The target was an acyl carrier protein from Naegleria, or possibly one domain of it. The site was a mostly helical surface where nonpolar side chains lay among acidic ones, and the binder was a 67-residue minibinder that met it with two helices. All structures and binding effects described here were computed, and none was measured.

Target sequence: MLNRLARASRGIHHQISTPLIINQTRFYSNSPSYPKNVIEQKVIEILTKHDNIKTTPTGTSHLVKDLGLDSLDSAEIIHEVENEFVLEINDDVAFQLQSVPQIVEFVYKETHHH

Starting binder: QDEEEEILEELRRILREFLRRRERIREEEDEEEDEELEEAFRKIEKAFFSFILQVLRELRRRRRRQQ

Backbone model:
């Protein structure tokens, strides 16, 4: 009985949008497990391309303290990280990712945990 | 589209106003040791972050449907 309610809720939330496109079923098989230095390079590139960056990002940059980003900027950065590494990051966790090292460590863990 | 971009720009304006008011309140407190107030600010900022992230995810889903 509980499984039937959970299934109905799942169907309402997402299955209305078109999840059954064939290429969408390959998302994790197409995202390799990068070493930390490659993840860092990709994260720095995402930050460098961002319009509101005030200083050059590095492997130790804090998004707010060093780069001057606000919550909208941070959400945009996290969204680009999700797209780059084919992840969906829990919102509570995403909010706590405030620096390049934190993002790199999280992505490394998620992509090597499988 | 342009309408979705306008929504994000409006959200950015609201966020800037919140941050400005937050700093003014912090200056008026002077000794800023009100943990309940700081927790409330963090919760509000987290709510903005989460909402914006959900908007961005929805915008990407809509673009993929149009392709």
């Amino acid at each position: 009985m509980l499984n039937r309610l959970a299934r109905a809720s799942r169907g309402i939330h997402h299955q209305i949008s078109t999840p059954l496109i064939i290429n969408q079923t390959r998302f994790y098989s197409n995202s390799p497990s990068y070493p930390k230095n490659v993840i860092e390079q990709k994260v720095i590139e995402i930050l460098t391309k961002h319009d509101n960056i005030k200083t050059t990002p590095t492997g130790t940059s804090h998004l707010v303290k060093d780069l001057g980003l606000d919550s909208l900027d941070s959400a945009e950065i996290i969204h680009e990280v999700e797209n780059e590494f084919v992840l969906e990051i829990n919102d509570d966790v995403a909010f706590q990712l405030q620096s390049v090292p934190q993002i790199v460590e999280f992505v490394y863990k998620e992509t090597h945990h499988h | 589209q342009d309408e979705e971009e306008e929504i994000l720009e409006e959200l950015r304006r609201i966020l800037r106003e919140f941050l400005r008011r937050r700093e003014r309140i912090r200056e008026e407190e002077d000794e800023e040791e009100d943990e309940e107030l700081e927790e409330a600010f963090r919760k509000i900022e987290k709510a903005f972050f989460s909402f914006i992230l959900q908007v961005l995810r929805e915008l990407r889903r809509r673009r993929r449907r149009q392709q």

In the starting model, the binder's first helix reached target D70 through E76. Its second helix set F49, I52, L53 and L56 against a patch that included target L72, A75, I78 and F95, while binder K46 and R57 paired with nearby acids.

The first mutant carried S50A, in the second helix, where the serine rested against target D91. After this swap, the binder was predicted to bind as before. Alanine leaned on D91 too, so the hydroxyl seemed to add little, and the starting design remained the current lead.

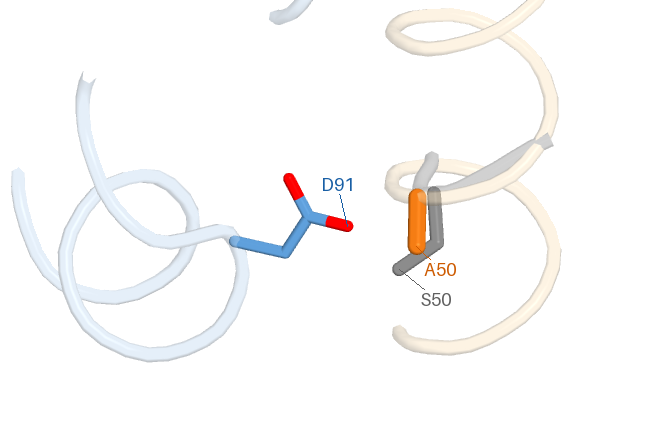
S50A beside target D91, with the old side chain in gray, the new one in orange and target residues in blue. Only one of the repeated predictions is pictured each time, with dashes for its possible hydrogen bonds; the text follows the consensus of the predictions, so the two can differ.

V55T, L56M and R60T came together in the second helix. V55 had no lasting target contact, L56 lay against target A75, E76 and H79, and R60 touched H79 and hydrogen-bonded to N83. Given these swaps, the mutant was expected to surpass the current lead in binding, and all three were carried forward. T55 stayed clear of the target, M56 kept the leucine's partners and added a backbone hydrogen bond to H79, and T60 hydrogen-bonded to H79 while giving up N83. Elsewhere, binder L19, R42 and E45 gained packing against target D70, F95 and S71, respectively, whereas binder R12 lost its salt bridges to D70 and D73, and L15 left D70. A better fit around H79 may have helped, but no single swap could be credited.

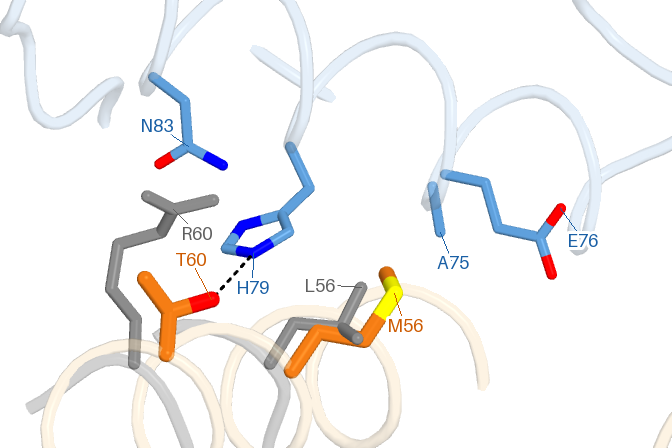
L56M and R60T with target A75, E76, H79 and N83.

The next mutant combined R16K, E45R and K46R. Binder R16 only grazed target L72, E45 hydrogen-bonded to S71 and lay against F95, and K46 packed against D92 and F95 while forming a salt bridge with D92. Introduced into this binder, the trio was a large predicted setback for binding and was dropped. No reliable pose emerged, so the new contacts could not be read. Reversing the charge at 45 and placing two bulky arginines beside F95 may have disrupted that end of the site, though the swaps were not separated.

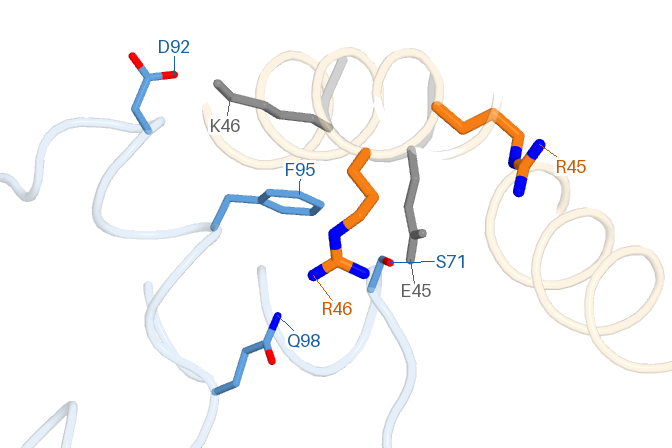
E45R and K46R with target S71, D92, F95 and Q98.

R12K changed a first-helix arginine that touched target L72 and formed a salt bridge with E76. According to the structural model, the swap increased binding, and this mutant became the current lead. Lysine kept both interactions, its hydrocarbon stem suiting the leucine and its charged tip the glutamate. The unchanged contacts did not explain the gain.

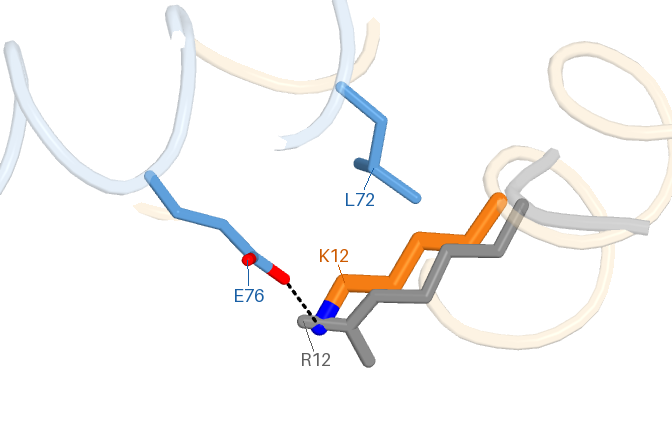
R12K with target L72 and E76.

E58Q neutralized a second-helix glutamate with no persistent target contact. It was predicted to make the binder neither tighter nor looser than the current lead, and was not kept. Glutamine also stayed off the target, and a hydrogen bond from binder R64 to target N83 disappeared without apparent cost.

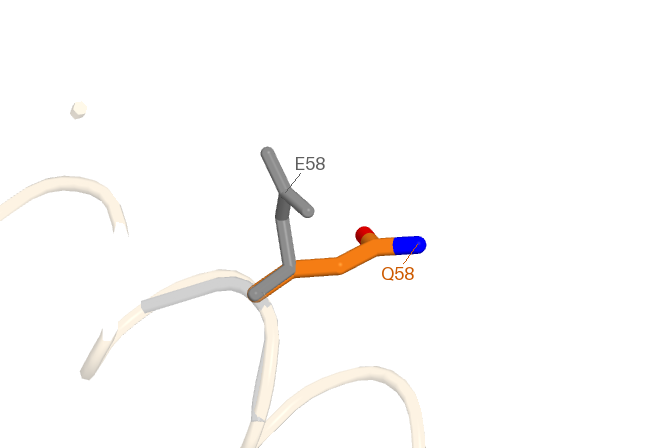
E58Q, with no target residue near enough to draw.

R16Q, L19F and M56F involved both helices. In the current lead, R16 formed salt bridges with target D70 and D73 and touched L72, L19 rested on D70, and M56 lay across A75, E76 and H79. Per the model, binding after these swaps moved sharply downward, and the mutant was discarded. The pose shifted, with Q16 barely reaching D70 and F19 only brushing S71. F56 retained E76 and H79 but lost A75, which binder I52 picked up. Binder R57 and R61 both lost target E88, and R64 lost N83. The missing salt bridges and two rigid rings may have unseated the helices, but the blame could not be divided.

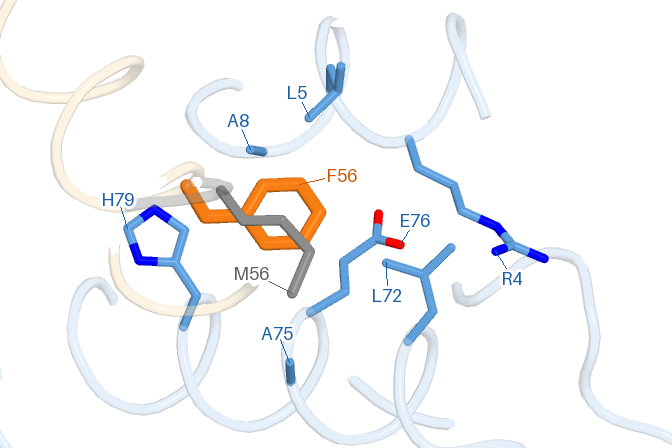
M56F with target residues including L72, A75, E76 and H79.

L15M and F51Q followed. L15, in the first helix, packed against target L72, while F51, in the second, had no regular target partner. After these swaps, the binder was predicted to bind tighter, and both joined the current lead. M15 reached S71 as well as L72, and Q51 remained off the interface. The longer, flexible methionine plausibly fitted that surface better, although an indirect effect of replacing the phenylalanine could not be excluded.

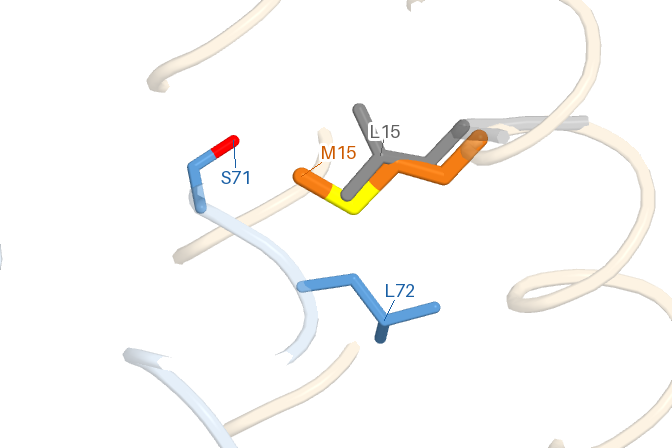
L15M with target S71 and L72.

Another mutant brought together R16L, R42T and S50A. At this stage R16 lay on target L72, R42 lay on F95, and S50 touched and hydrogen-bonded to D91. Given these swaps, the mutant was expected to equal the current lead in binding, so the lead stood. L16 still covered L72, T42 scarcely reached F95, A50 kept the packing without the hydrogen bond, and binder K12 gained packing against target E76. Position 16 apparently did not need a charge in this setting.

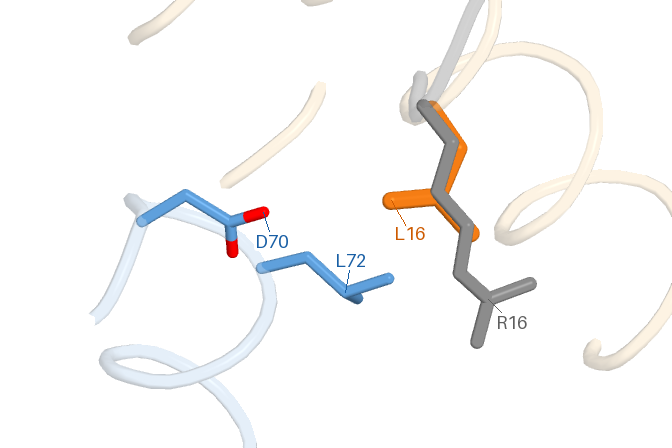
R16L with target D70 and L72.

R21T in the first helix, E29Q in the connecting loop and E58Q in the second helix replaced residues without stable target contacts. Together they were predicted to be neutral for binding and were left behind. None of the replacements engaged the target, which probably explained why removing these charges mattered so little.

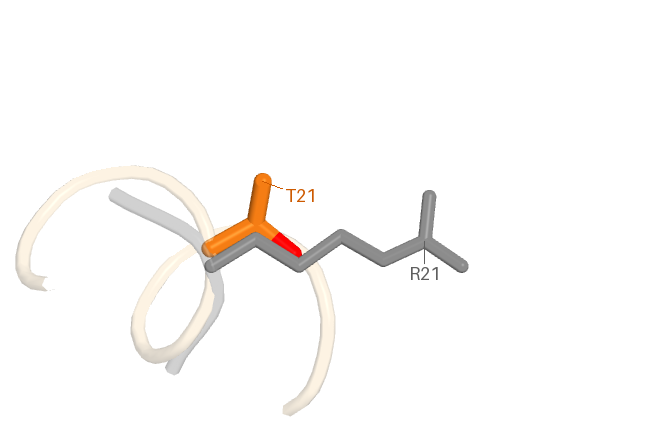
R21T, with no target residue within drawing range.

A47S added a hydroxyl to a second-helix residue that made no steady contact with the target. According to the structural model, it left binding unaffected, and the alanine stayed. The serine found no partner, despite sitting next to the interface residue K46 in sequence.

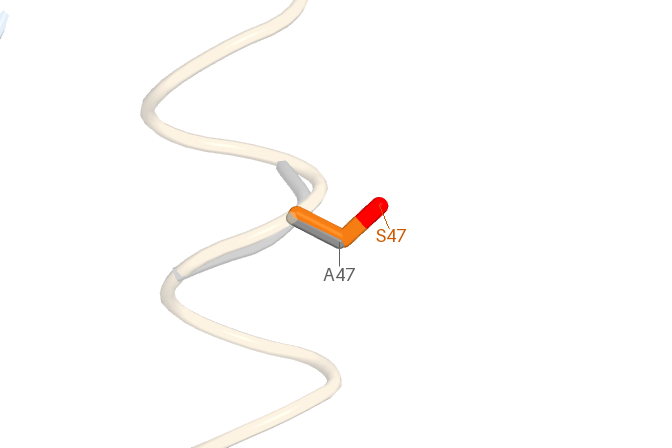
A47S, shown without target residues because none lay close enough.

E17A and E27R, both at first-helix positions off the interface, were combined with M56L, where methionine touched target A75, E76 and H79. These swaps were expected to make the binder neither tighter nor looser, and the current lead was retained. A17 and R27 made no lasting contacts. L56 kept E76 and H79, including the backbone hydrogen bond, while binder I52 took over A75. That hydrogen bond therefore did not require methionine, and either aliphatic side chain seemed adequate here.

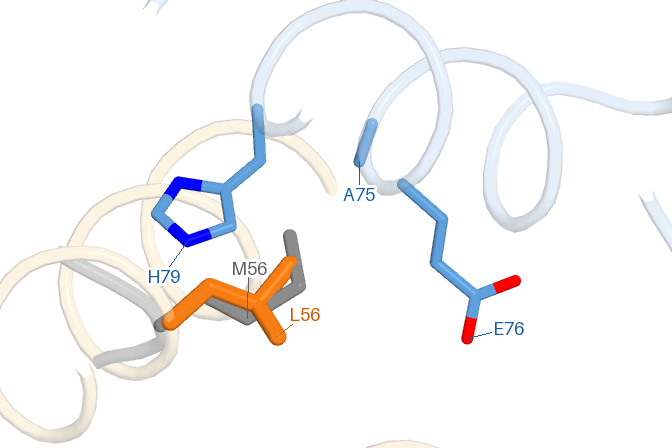
M56L with target A75, E76 and H79.

A47S was then paired with S50A, changing an alanine clear of the target and the serine hydrogen-bonded to target D91. Per the model, binding moved neither up nor down, and neither swap was adopted. S47 remained unengaged and A50 still touched D91, suggesting that the lost hydrogen bond was worth little.

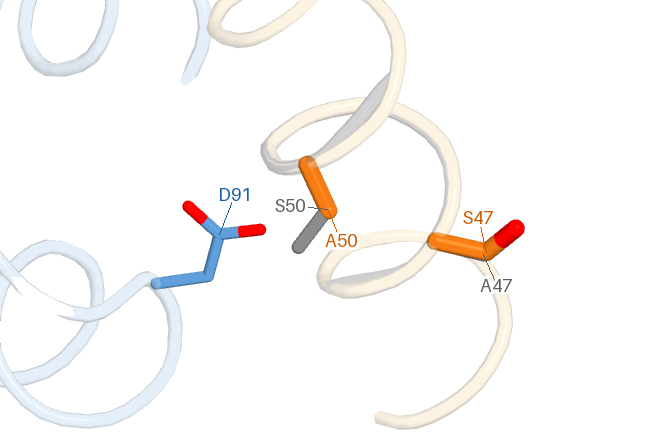
A47S and S50A with target D91.

Q1P altered the binder's N-terminal residue, which had no target partner, alongside S50A at the contact with target D91. After these swaps, the binder was predicted to bind as before, leaving the current lead in place. P1 stayed away from the target, A50 rested on D91, and binder K12 added packing against target E76. A small side chain again appeared sufficient at 50.

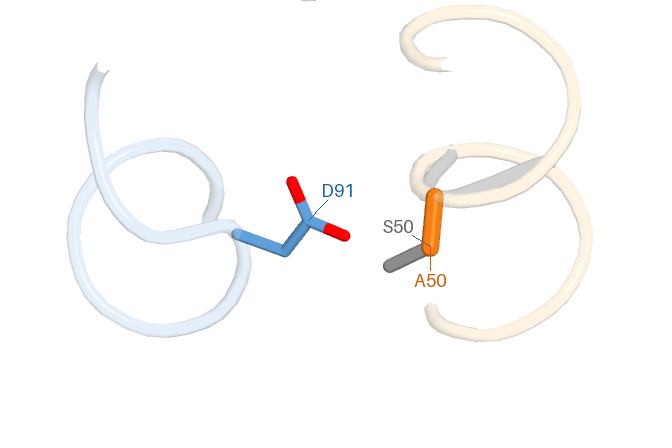
S50A against target D91.

I7R put a positive charge at a first-helix position with no sustained target contact. The mutant was expected to match the current lead in binding and was not taken further. Acidic as the site was, the arginine formed no steady interaction with it, presumably because it was poorly placed to reach a carboxylate.

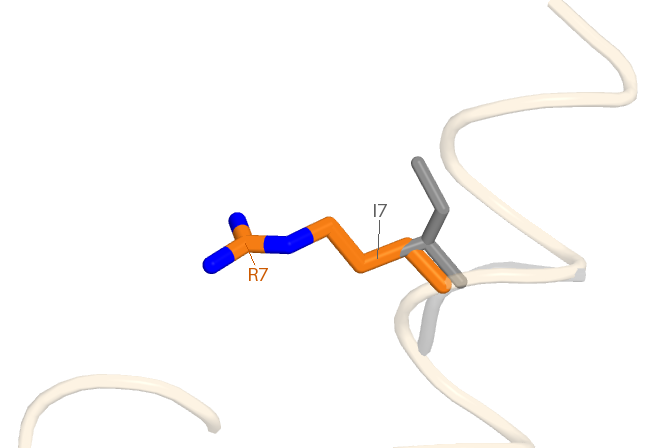
I7R, with no target residue close enough to show.

I7R was also tried with K43S in the second helix, where the lysine likewise had no regular target partner. Introduced into this binder, the pair was a neutral change for predicted binding, and the lead held. Neither R7 nor S43 made a persistent contact, consistent with both lying outside the working interface.

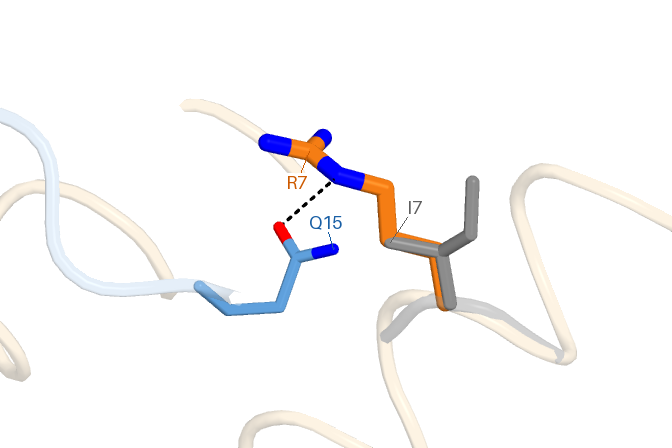
I7R with target Q15.

S50A was next made alone in the current lead, whose serine both touched and hydrogen-bonded to target D91. According to the structural model, binding was unaffected, and the serine was retained. Alanine preserved only the packing, which isolated the hydrogen bond as dispensable, perhaps because binder Q54 and R57 also engaged D91.

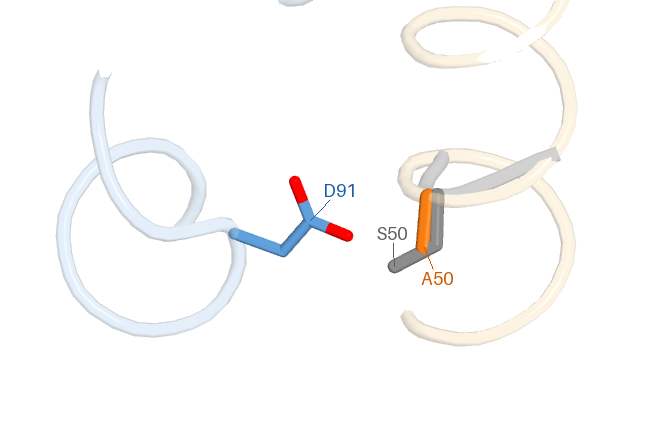
S50A and its target neighbor D91.

E38A removed a second-helix glutamate that lacked a steady target contact. It was predicted to leave the binder neither tighter nor looser, and was not carried forward. Alanine made no contact either, so this acid was probably too far from the target's acids for its removal to matter.

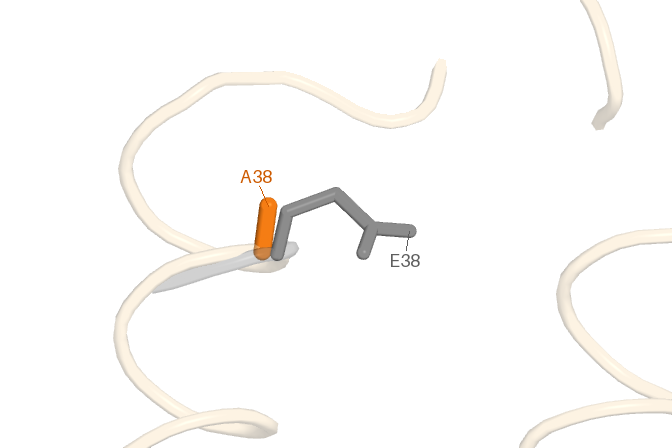
E38A, with no target residue near enough to include.

L53N changed a second-helix leucine that packed against target I78 and H79. Per the model, binding moved downward, and the leucine was kept. Asparagine touched A75 instead of either former partner. Binder M56 lost its backbone hydrogen bond to H79 and R57 its packing there, although K12 gained packing against E76. A polar amide was probably a poor cover for the nonpolar I78, and its effect appeared to spread to the neighboring contacts on H79.

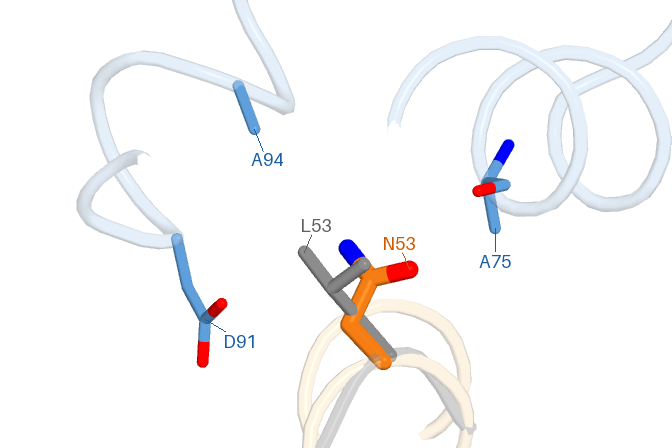
L53N with target A75, D91 and A94.

D30G in the loop was combined with F48L and Q51M in the second helix, all at positions without lasting target contacts. After these swaps, the binder was expected to bind as before, and the current lead was unchanged. The new residues also stayed off the target, suggesting that position 51 did not have to be polar.

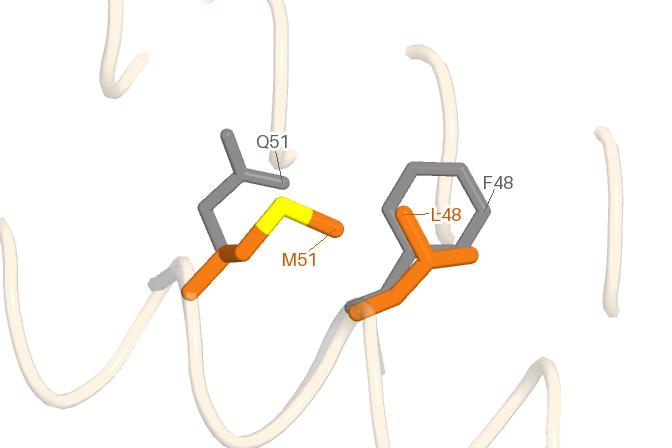
F48L and Q51M, with no target residue close enough to draw.

The best design overall was the lead established by L15M and F51Q, which also carried R12K, V55T, L56M and R60T. It was predicted to bind far better than the starting design, with a confidently modelled interface.

Final binder: QDEEEEILEELKRIMREFLRRRERIREEEDEEEDEELEEAFRKIEKAFFSQILQTMRELTRRRRRQQ

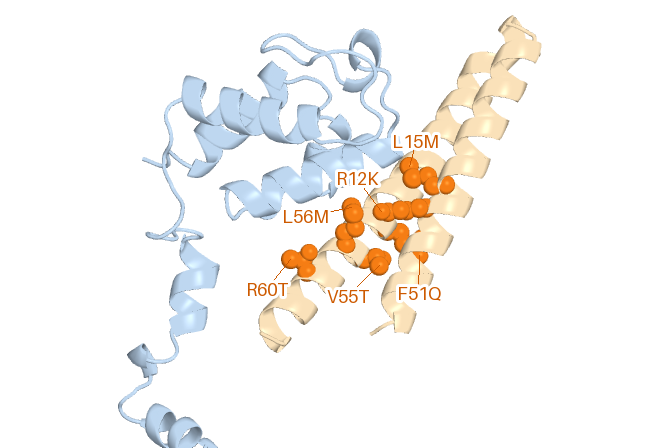
The final complex, with the target in pale blue, the binder in pale orange and side chains that differ from the start as orange spheres.

For this target, the predictions favored a nonpolar center flanked by well-placed polar and charged residues. The center called for leucine at binder position 53, against target I78 and H79, and methionine or leucine at 56. Binder F49 covered target S74, A75, A94 and F95, and I52 met L72, though neither was varied. In the first helix, lysine was preferred to arginine at 12, beside target L72 and E76. Methionine at 15 and threonine at 60 also belonged to predicted gains, but only in combination with other swaps.

Around that center, the best model paired binder E45 with target S71, K46 with D92, R57 with E82 and D91, and R61 with E88. Serine or alanine served at 50, and most swaps away from the interface made no predicted difference. The predictions argued against a polar residue such as asparagine at 53 and, less specifically, against the combinations that put arginines at 45 and 46 with lysine at 16, or phenylalanines at 19 and 56 with glutamine at 16.